A protein surface with exposed strand edges poses a double chemical problem: a binder must satisfy backbone hydrogen bonds while fitting a mixture of oily and charged side chains. Here that surface belongs to a peptidase A2 domain-containing protein from Methanomicrobia.

Target sequence: MGRVFREVKIRSNIGEDEVRALFDTGASRTFIRNDIAKKIGSLVELRRPRIATLGDGENKIKIKEGIFLEISLDDYVISTDADVSDKLAHELIIGASTMQEWGIVVDAESEKVVIKERKTSFELV

Starting 64-residue minibinder: SVEARIERIEVDEEERRVKFYLEGRVPDGKIYLNPVTVSGDPAEILAKREAVVEEFRRRLEAFQ

Modelled complex:
């Protein structure tokens, strides 16, 4: 159960930025603040707007746009789509869905974000 | 050189899609993690999985 802040480099199709990212297991999706997103990439209008719940569980926001991100975390570069909102207090929130996809674990005691080794016995040729 | 592989595959027969979890390693030591979802008949999609990996490898190489 953790919330950890880390500075990360993010990149999209126009540029890159260094931001303070909140790794938040209480947020289901990854969100980026509109002002940051517009600096680094082209926003994509969602075919169907969605309702997103912020990490407090009570605030709902309407998401109409997304952006492709590459997030640099140590030696890893993780590609994800992020929901864009101008209602965020944080620059970037990395949520549970993205963390679960790649085995990203938050350790609040050490303030570390770790990618668990996910090597399987099954590799395709 | 850029190397790429499939880390894992998730098949959804009901929704008719396959999600590939791709990993690419570039010479500077960075490791790229990229999910790709393909819609259609899972059997046909899986038959072409090497093409999915090669497309990812080429894009990653060109991006460098």
């Amino acid at each position: 159960m953790g919330r950890v802040f880390r500075e990360v480099k993010i990149r999209s199709n126009i540029g890159e930025d260094e931001v303070r990212a909140l790794f938040d297991t209480g947020a289901s999706r990854t969100f980026i603040r509109n002002d940051i997103a517009k600096k680094i990439g082209s926003l994509v209008e969602l075919r169907r707007p969605r309702i997103a719940t912020l990490g407090d569980g009570e605030n709902k926001i309407k998401i109409k746009e997304g952006i492709f991100l590459e997030i640099s975390l140590d030696d890893y570069v993780i590609s994800t789509d992020a929901d864009v909102s101008d209602k965020l207090a944080h620059e970037l929130i990395i949520g549970a869905s993205t963390m679960q996809e790649w085995g990203i674990v938050v350790d609040a005691e050490s303030e570390k974000v770790v990618i668990k080794e996910r090597k399987t016995s099954f590799e395709l040729v | 050189s850029v190397e790429a592989r499939i880390e894992r595959i998730e098949v959804d027969e009901e929704e008719r899609r396959v999600k590939f979890y791709l990993e690419g390693r570039v010479p500077d030591g960075k490791i790229y993690l990229n999910p790709v979802t393909v819609s259609g008949d899972p059997a046909e999609i899986l038959a072409k999985r090497e093409a999915v990996v090669e497309e990812f490898r080429r894009r990653l190489e060109a991006f460098q």

Every structure and binding outcome here is computed, not measured.

Initially, the binder's third strand pairs with target Asp75, Val77 and Ser79, while its second strand meets target Glu101 and Trp102. Each variant is made from, and compared with, the parent, meaning the best design so far. Replacements are always in the binder.

## Variant 1

Problem: Is binding preserved, improved or reduced after changing tyrosine 21 to arginine and leucine 22 to valine?

Solution: Predicted binding is greatly reduced. In the parent's second strand, Tyr21 rests against target Glu101 and Trp102, and Leu22 grazes that tryptophan. The variant has no reliable placement. Lost aromatic packing is a plausible cause, but neither replacement is tested alone.

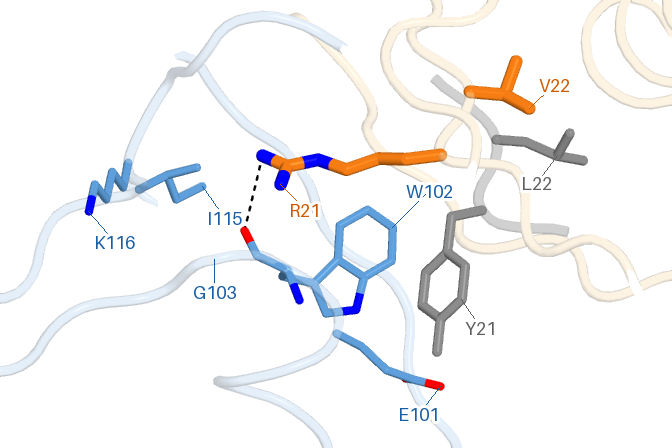
Tyrosine 21 to arginine and leucine 22 to valine, with old side chains gray, new ones orange, and target residues, including Glu101 and Trp102, blue. In every panel, a dashed line is a polar contact in that particular model; only those that persist from model to model count as bonds in the text.

## Variant 2

Problem: Does changing proline 35 to valine gain or lose affinity?

Solution: It loses much of its predicted affinity. The parent's third-strand Pro35 sits against target Ser79 and Trp102. No dependable complex emerges with valine, whose branched shape may fit this spot poorly.

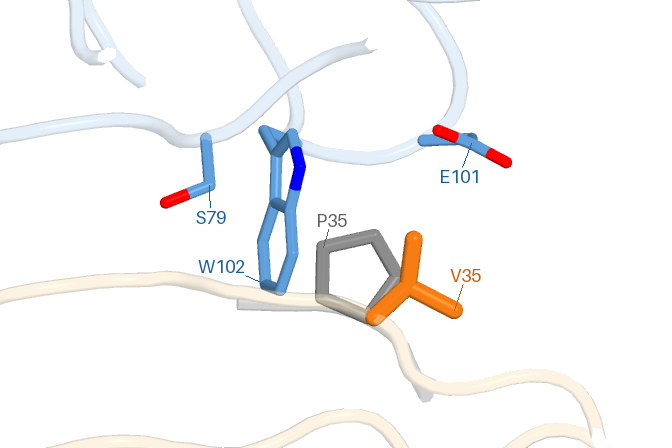
Proline 35 to valine, near target Ser79 and Trp102.

## Variant 3

Problem: Is binding worse after changing lysine 19 to asparagine and isoleucine 31 to alanine?

Solution: Yes, it is predicted to be far worse. The parent's Lys19 forms a salt bridge with target Glu101, and its Ile31 covers target Tyr76 from the paired strand. Losing either charge or bulk could explain why the variant cannot be placed reliably.

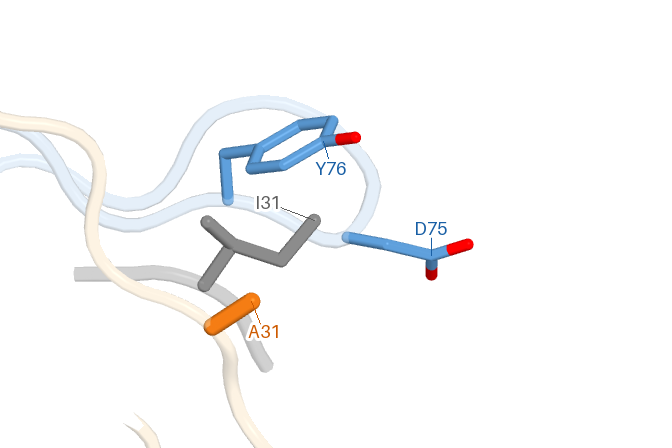
Isoleucine 31 to alanine, beside target Asp75 and Tyr76.

## Variant 4

Problem: Does changing asparagine 34 to threonine preserve, improve or reduce binding?

Solution: Predicted binding improves. Both side chains lie against target Ser79, but threonine favors strand geometry and may steady the third strand. Elsewhere, binder Ile9 and Val11 gain packing with target Phe122 and Leu124, respectively. This variant becomes the parent.

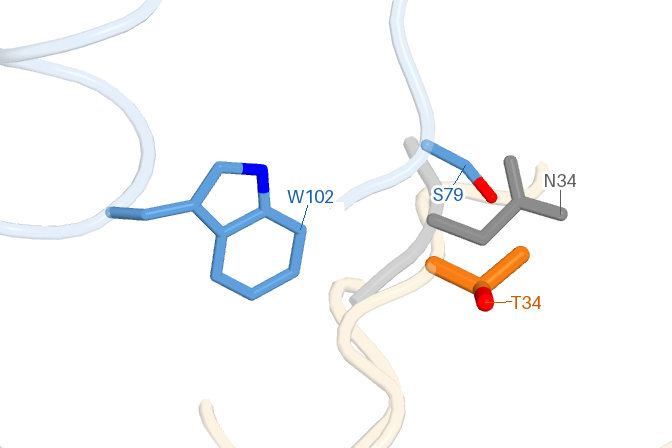
Asparagine 34 to threonine, near target Ser79 and Trp102.

## Variant 5

Problem: Is affinity gained or lost on changing leucine 33 to phenylalanine and phenylalanine 63 to tyrosine?

Solution: Predicted affinity falls sharply. The parent's third-strand Leu33 nestles among target Tyr76, Ile78 and Trp102, whereas its helix residue Phe63 now lacks a steady contact. Crowding at position 33 is the likelier cause, though the paired replacements and an uncertain pose leave this open.

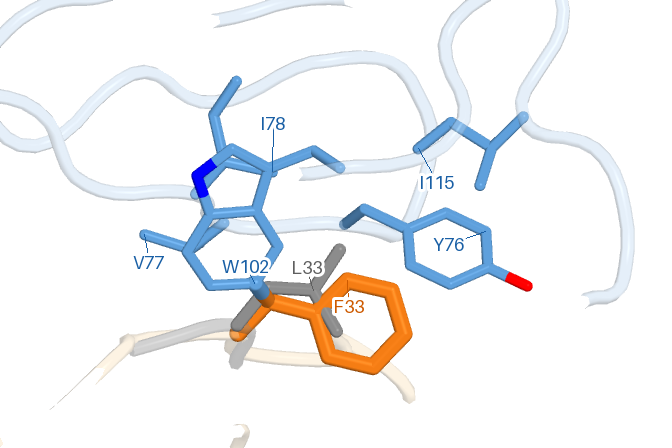
Leucine 33 to phenylalanine, among target Tyr76, Ile78 and Trp102.

## Variant 6

Problem: Does changing proline 35 to tyrosine make a worse binder?

Solution: No, predicted binding is about equivalent. Tyr35 keeps contact with target Trp102, reaches target Phe68 and Thr80, and hydrogen-bonds to target Asp81. However, binder Ile9 and Val11 lose their packing, perhaps cancelling these gains. The parent keeps proline.

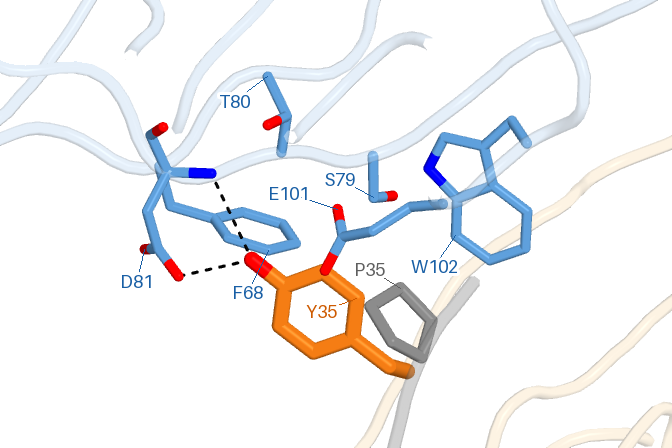
Proline 35 to tyrosine, with target Phe68, Thr80, Asp81 and Trp102.

## Variant 7

Problem: Is binding preserved, improved or reduced by changing only leucine 33 to phenylalanine?

Solution: Modelled binding is greatly reduced. This replacement alone leaves no trustworthy pose, suggesting that the hollow between target Tyr76, Ile78 and Trp102 accommodates leucine but not a rigid ring.

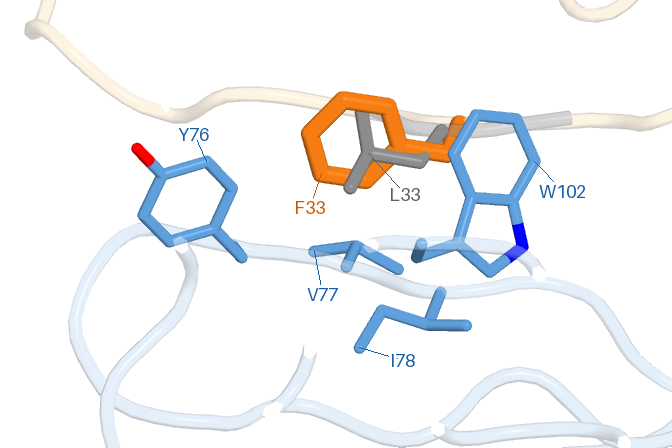
Leucine 33 to phenylalanine, overlaid on the parent's pose beside target Tyr76, Ile78 and Trp102.

## Variant 8

Problem: Does the binder gain or lose affinity on changing aspartate 12 to isoleucine and glutamate 23 to arginine?

Solution: It makes a large predicted gain. Position 12 only brushes target Val125, before and after. On the second strand, Glu23 has no steady partner, but Arg23 hydrogen-bonds to target Tyr76 and forms a salt bridge with target Glu117. Binder Arg5 and Arg8 also gain bridges to target Glu117 and Glu123, respectively. The charge reversal plausibly suits this acidic patch, although its effect is not isolated. Both replacements carry forward.

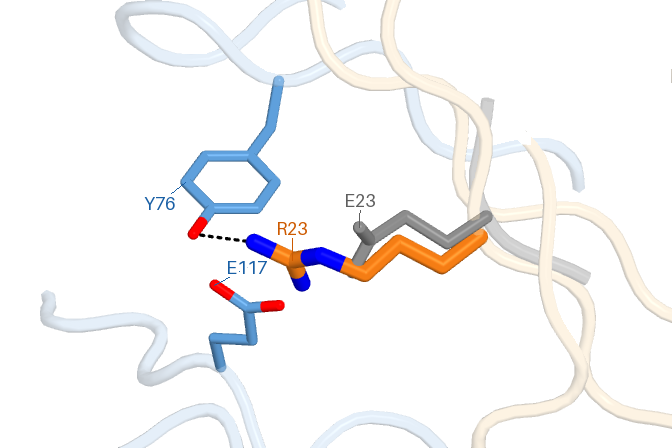
Glutamate 23 to arginine, with target Tyr76 and Glu117.

## Variant 9

Problem: Is binding worse after changing arginine 5 to tryptophan and leucine 33 to isoleucine?

Solution: Yes, far worse by prediction. Tryptophan cannot reproduce Arg5's salt bridge to target Glu117, and isoleucine branches differently from the leucine beside target Ile78 and Trp102. Either could matter, and the variant's contacts remain unresolved.

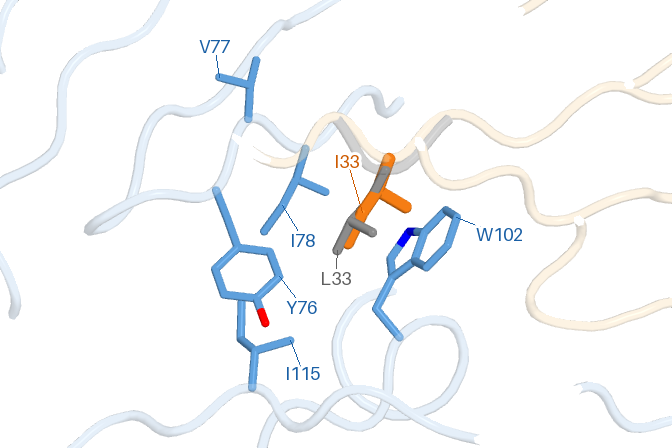
Leucine 33 to isoleucine, overlaid on the parent's pose near target Ile78 and Trp102.

## Variant 10

Problem: Does changing glutamate 7 to proline preserve, improve or reduce binding?

Solution: Predicted binding is reduced. The parent's first-strand Glu7 makes a salt bridge with target Arg118 and pairs with the backbone of target Ser121. Proline, lacking both charge and an amide hydrogen, keeps neither contact. The binder shifts and its Arg5 leaves target Glu117, suggesting wider disruption of the strand.

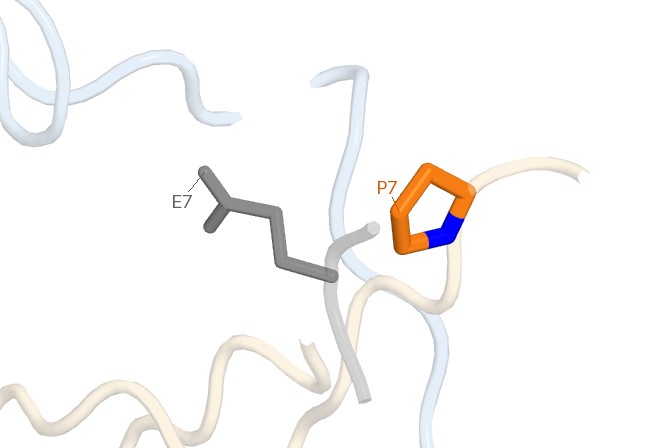
Glutamate 7 to proline, with the parent overlaid on the new pose and no target residue close enough to draw.

## Variant 11

Problem: Is affinity gained or lost on changing leucine 33 to proline and proline 35 to valine?

Solution: Much of the computed affinity is lost. Leu33's backbone pairs with target Val77 and Ser79, an arrangement proline probably disrupts, and Pro35 touches the same serine. No credible pose results, but valine 35 is already damaging alone in an earlier parent, so the cause may be shared.

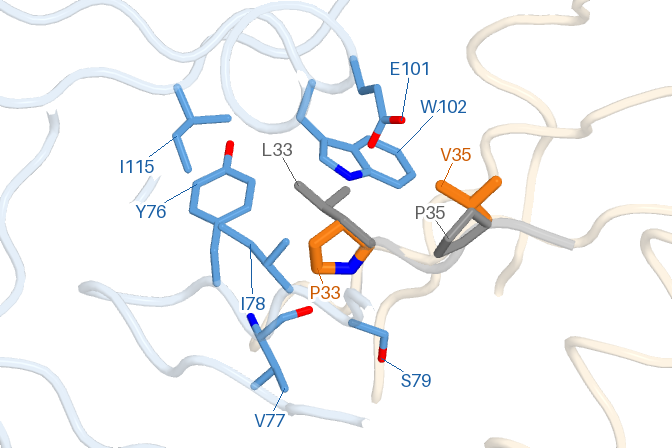
Leucine 33 to proline and proline 35 to valine, overlaid on the parent's pose near target Val77, Ser79 and Trp102.

## Variant 12

Problem: Does changing leucine 33 to arginine and phenylalanine 63 to leucine make a worse binder?

Solution: Yes, predicted binding is far worse. Phe63 has no steady contact to lose, while Arg33 would bring charge among target Tyr76, Ile78 and Trp102. The cost of burying that charge is a likely explanation, though the variant has no settled pose.

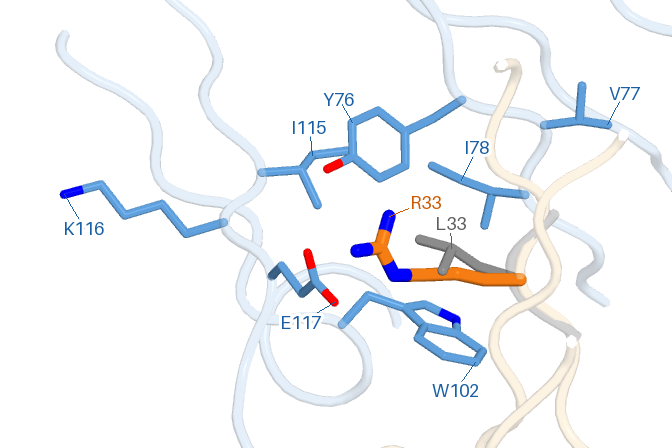
Leucine 33 to arginine, overlaid on the parent's pose among target Tyr76, Ile78 and Trp102.

## Variant 13

Problem: Is binding preserved, improved or reduced after changing isoleucine 9 to aspartate and leucine 46 to asparagine?

Solution: Predicted binding is roughly preserved. Position 9 loses its packing against target Phe122 and its backbone pairing with target Ser121 and Glu123. Helix position 46 loses a glancing contact with the same phenylalanine. These losses do not explain the tolerance, and the parent stays.

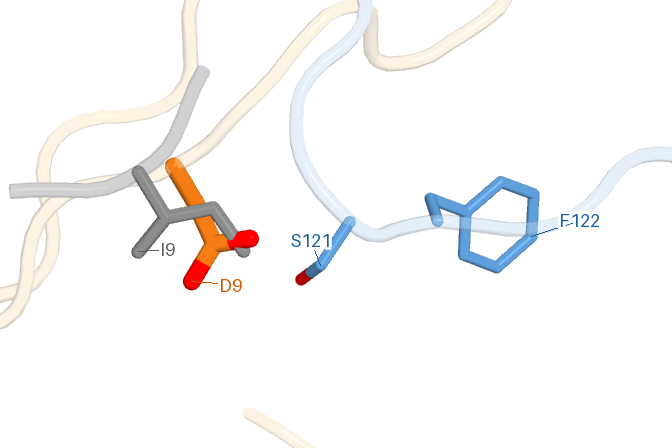
Isoleucine 9 to aspartate, near target Ser121 and Phe122.

## Variant 14

Problem: Does affinity rise or fall on changing arginine 8 to leucine and arginine 23 to valine?

Solution: Predicted affinity falls steeply. Leu8 touches target Ser121 instead of bridging to target Glu123. Val23 gives up target Tyr76 and Glu117 and merely grazes target Trp102. The joint loss suggests that this acidic region favors positive partners.

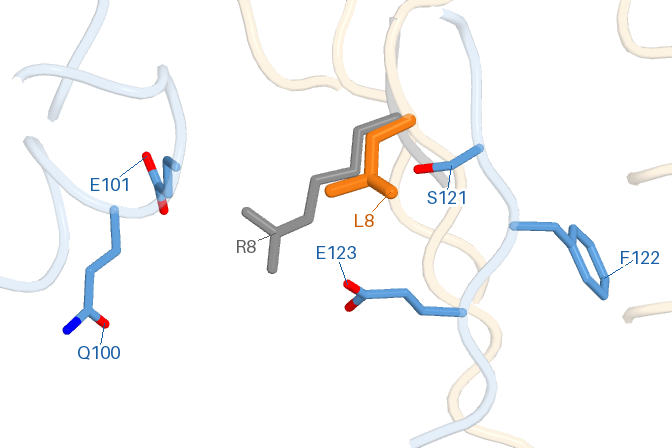
Arginine 8 to leucine, near target Ser121 and Glu123.

## Variant 15

Problem: Is binding worse after changing tyrosine 21 to histidine and arginine 23 to methionine?

Solution: Yes, modelled binding is far worse. His21 retains the contacts with target Glu101 and Trp102, but Met23 trades bonds to target Tyr76 and Glu117 for packing against target Arg118. The binder shifts, and its Arg5 also loses its salt bridge. This points toward position 23 without isolating it.

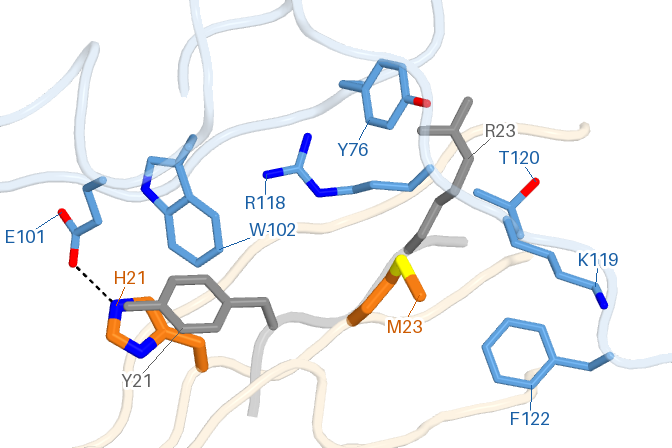
Tyrosine 21 to histidine and arginine 23 to methionine, with target Tyr76, Glu101, Trp102 and Arg118.

## Variant 16

Problem: Does changing lysine 30 to glutamine preserve, improve or reduce binding?

Solution: Predicted binding is reduced. On the third strand, both residues only skim target Asp75 and Val77, so direct contacts offer no explanation. Lysine may supply longer-range attraction to the aspartate.

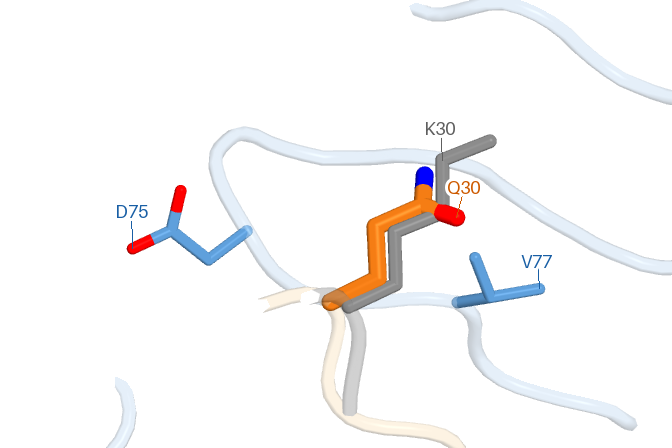
Lysine 30 to glutamine, beside target Asp75 and Val77.

## Variant 17

Problem: Is affinity gained or lost on changing glutamate 10 to leucine and phenylalanine 63 to arginine?

Solution: The variant gains predicted affinity. On the first strand, Leu10 replaces a like-charge encounter with target Glu123 with packing, and keeps contact with target Val125. Previously unengaged, position 63 now forms a salt bridge with target Glu70, albeit near the positive target Arg11. Either replacement may help, and both carry forward.

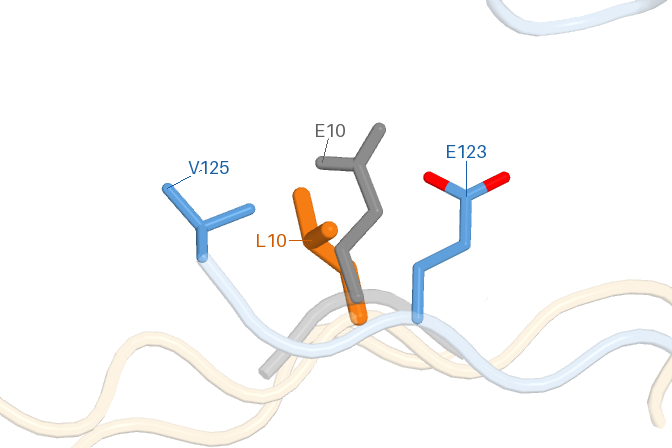
Glutamate 10 to leucine, with target Glu123 and Val125.

## Variant 18

Problem: Does changing lysine 30 to phenylalanine and arginine 63 to tyrosine make a worse binder?

Solution: Yes, predicted binding is worse. Phe30 lies against target Asp75, while Tyr63 hardly reaches target Glu70 and cannot keep the salt bridge. Binder Arg5 also loses a hydrogen bond to target Thr120. Each replacement removes positive charge near an acid, so both may contribute. The parent stays.

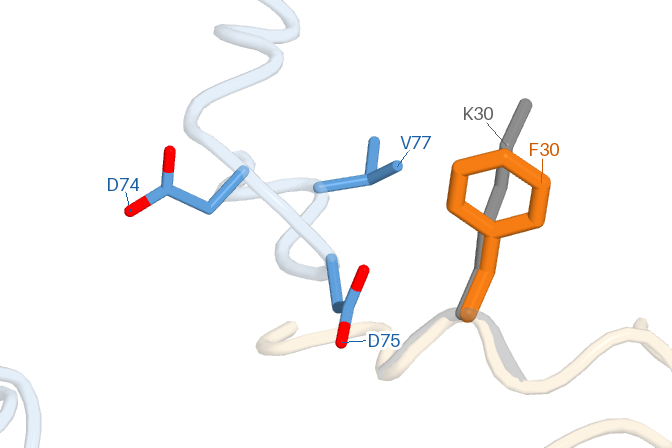
Lysine 30 to phenylalanine, near target Asp74, Asp75 and Val77.

## What the target wants

The best design is variant 17, predicted to bind far better than the start through a confidently modelled interface. It carries Leu10, Ile12, Arg23, Thr34 and Arg63.

Final sequence: SVEARIERILVIEEERRVKFYLRGRVPDGKIYLTPVTVSGDPAEILAKREAVVEEFRRRLEARQ

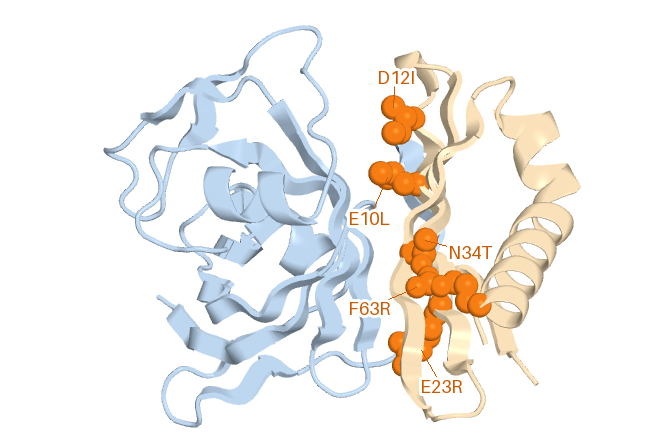
The final complex, with the target pale blue, the binder pale orange, and side chains that differ from the start as orange spheres.

The predictions favor a binder that pairs its first and third strands with the target's backbone. They favor leucine at binder position 33, among target Tyr76, Ile78 and Trp102, supported by threonine at 34, proline or tyrosine at 35, and probably an aromatic ring at 21. Around this core they favor positive side chains facing target acids, notably Arg23, along with Lys30 and possibly Arg5, Arg8 and Arg63. Binder positions 9 and 46 appear more forgiving.

The predictions argue against proline at binder position 7, phenylalanine at 33 and valine at 35. Less directly, the paired replacements warn against other substitutes for Leu33, and against acidic side chains at 10 and 23, near the target's glutamates.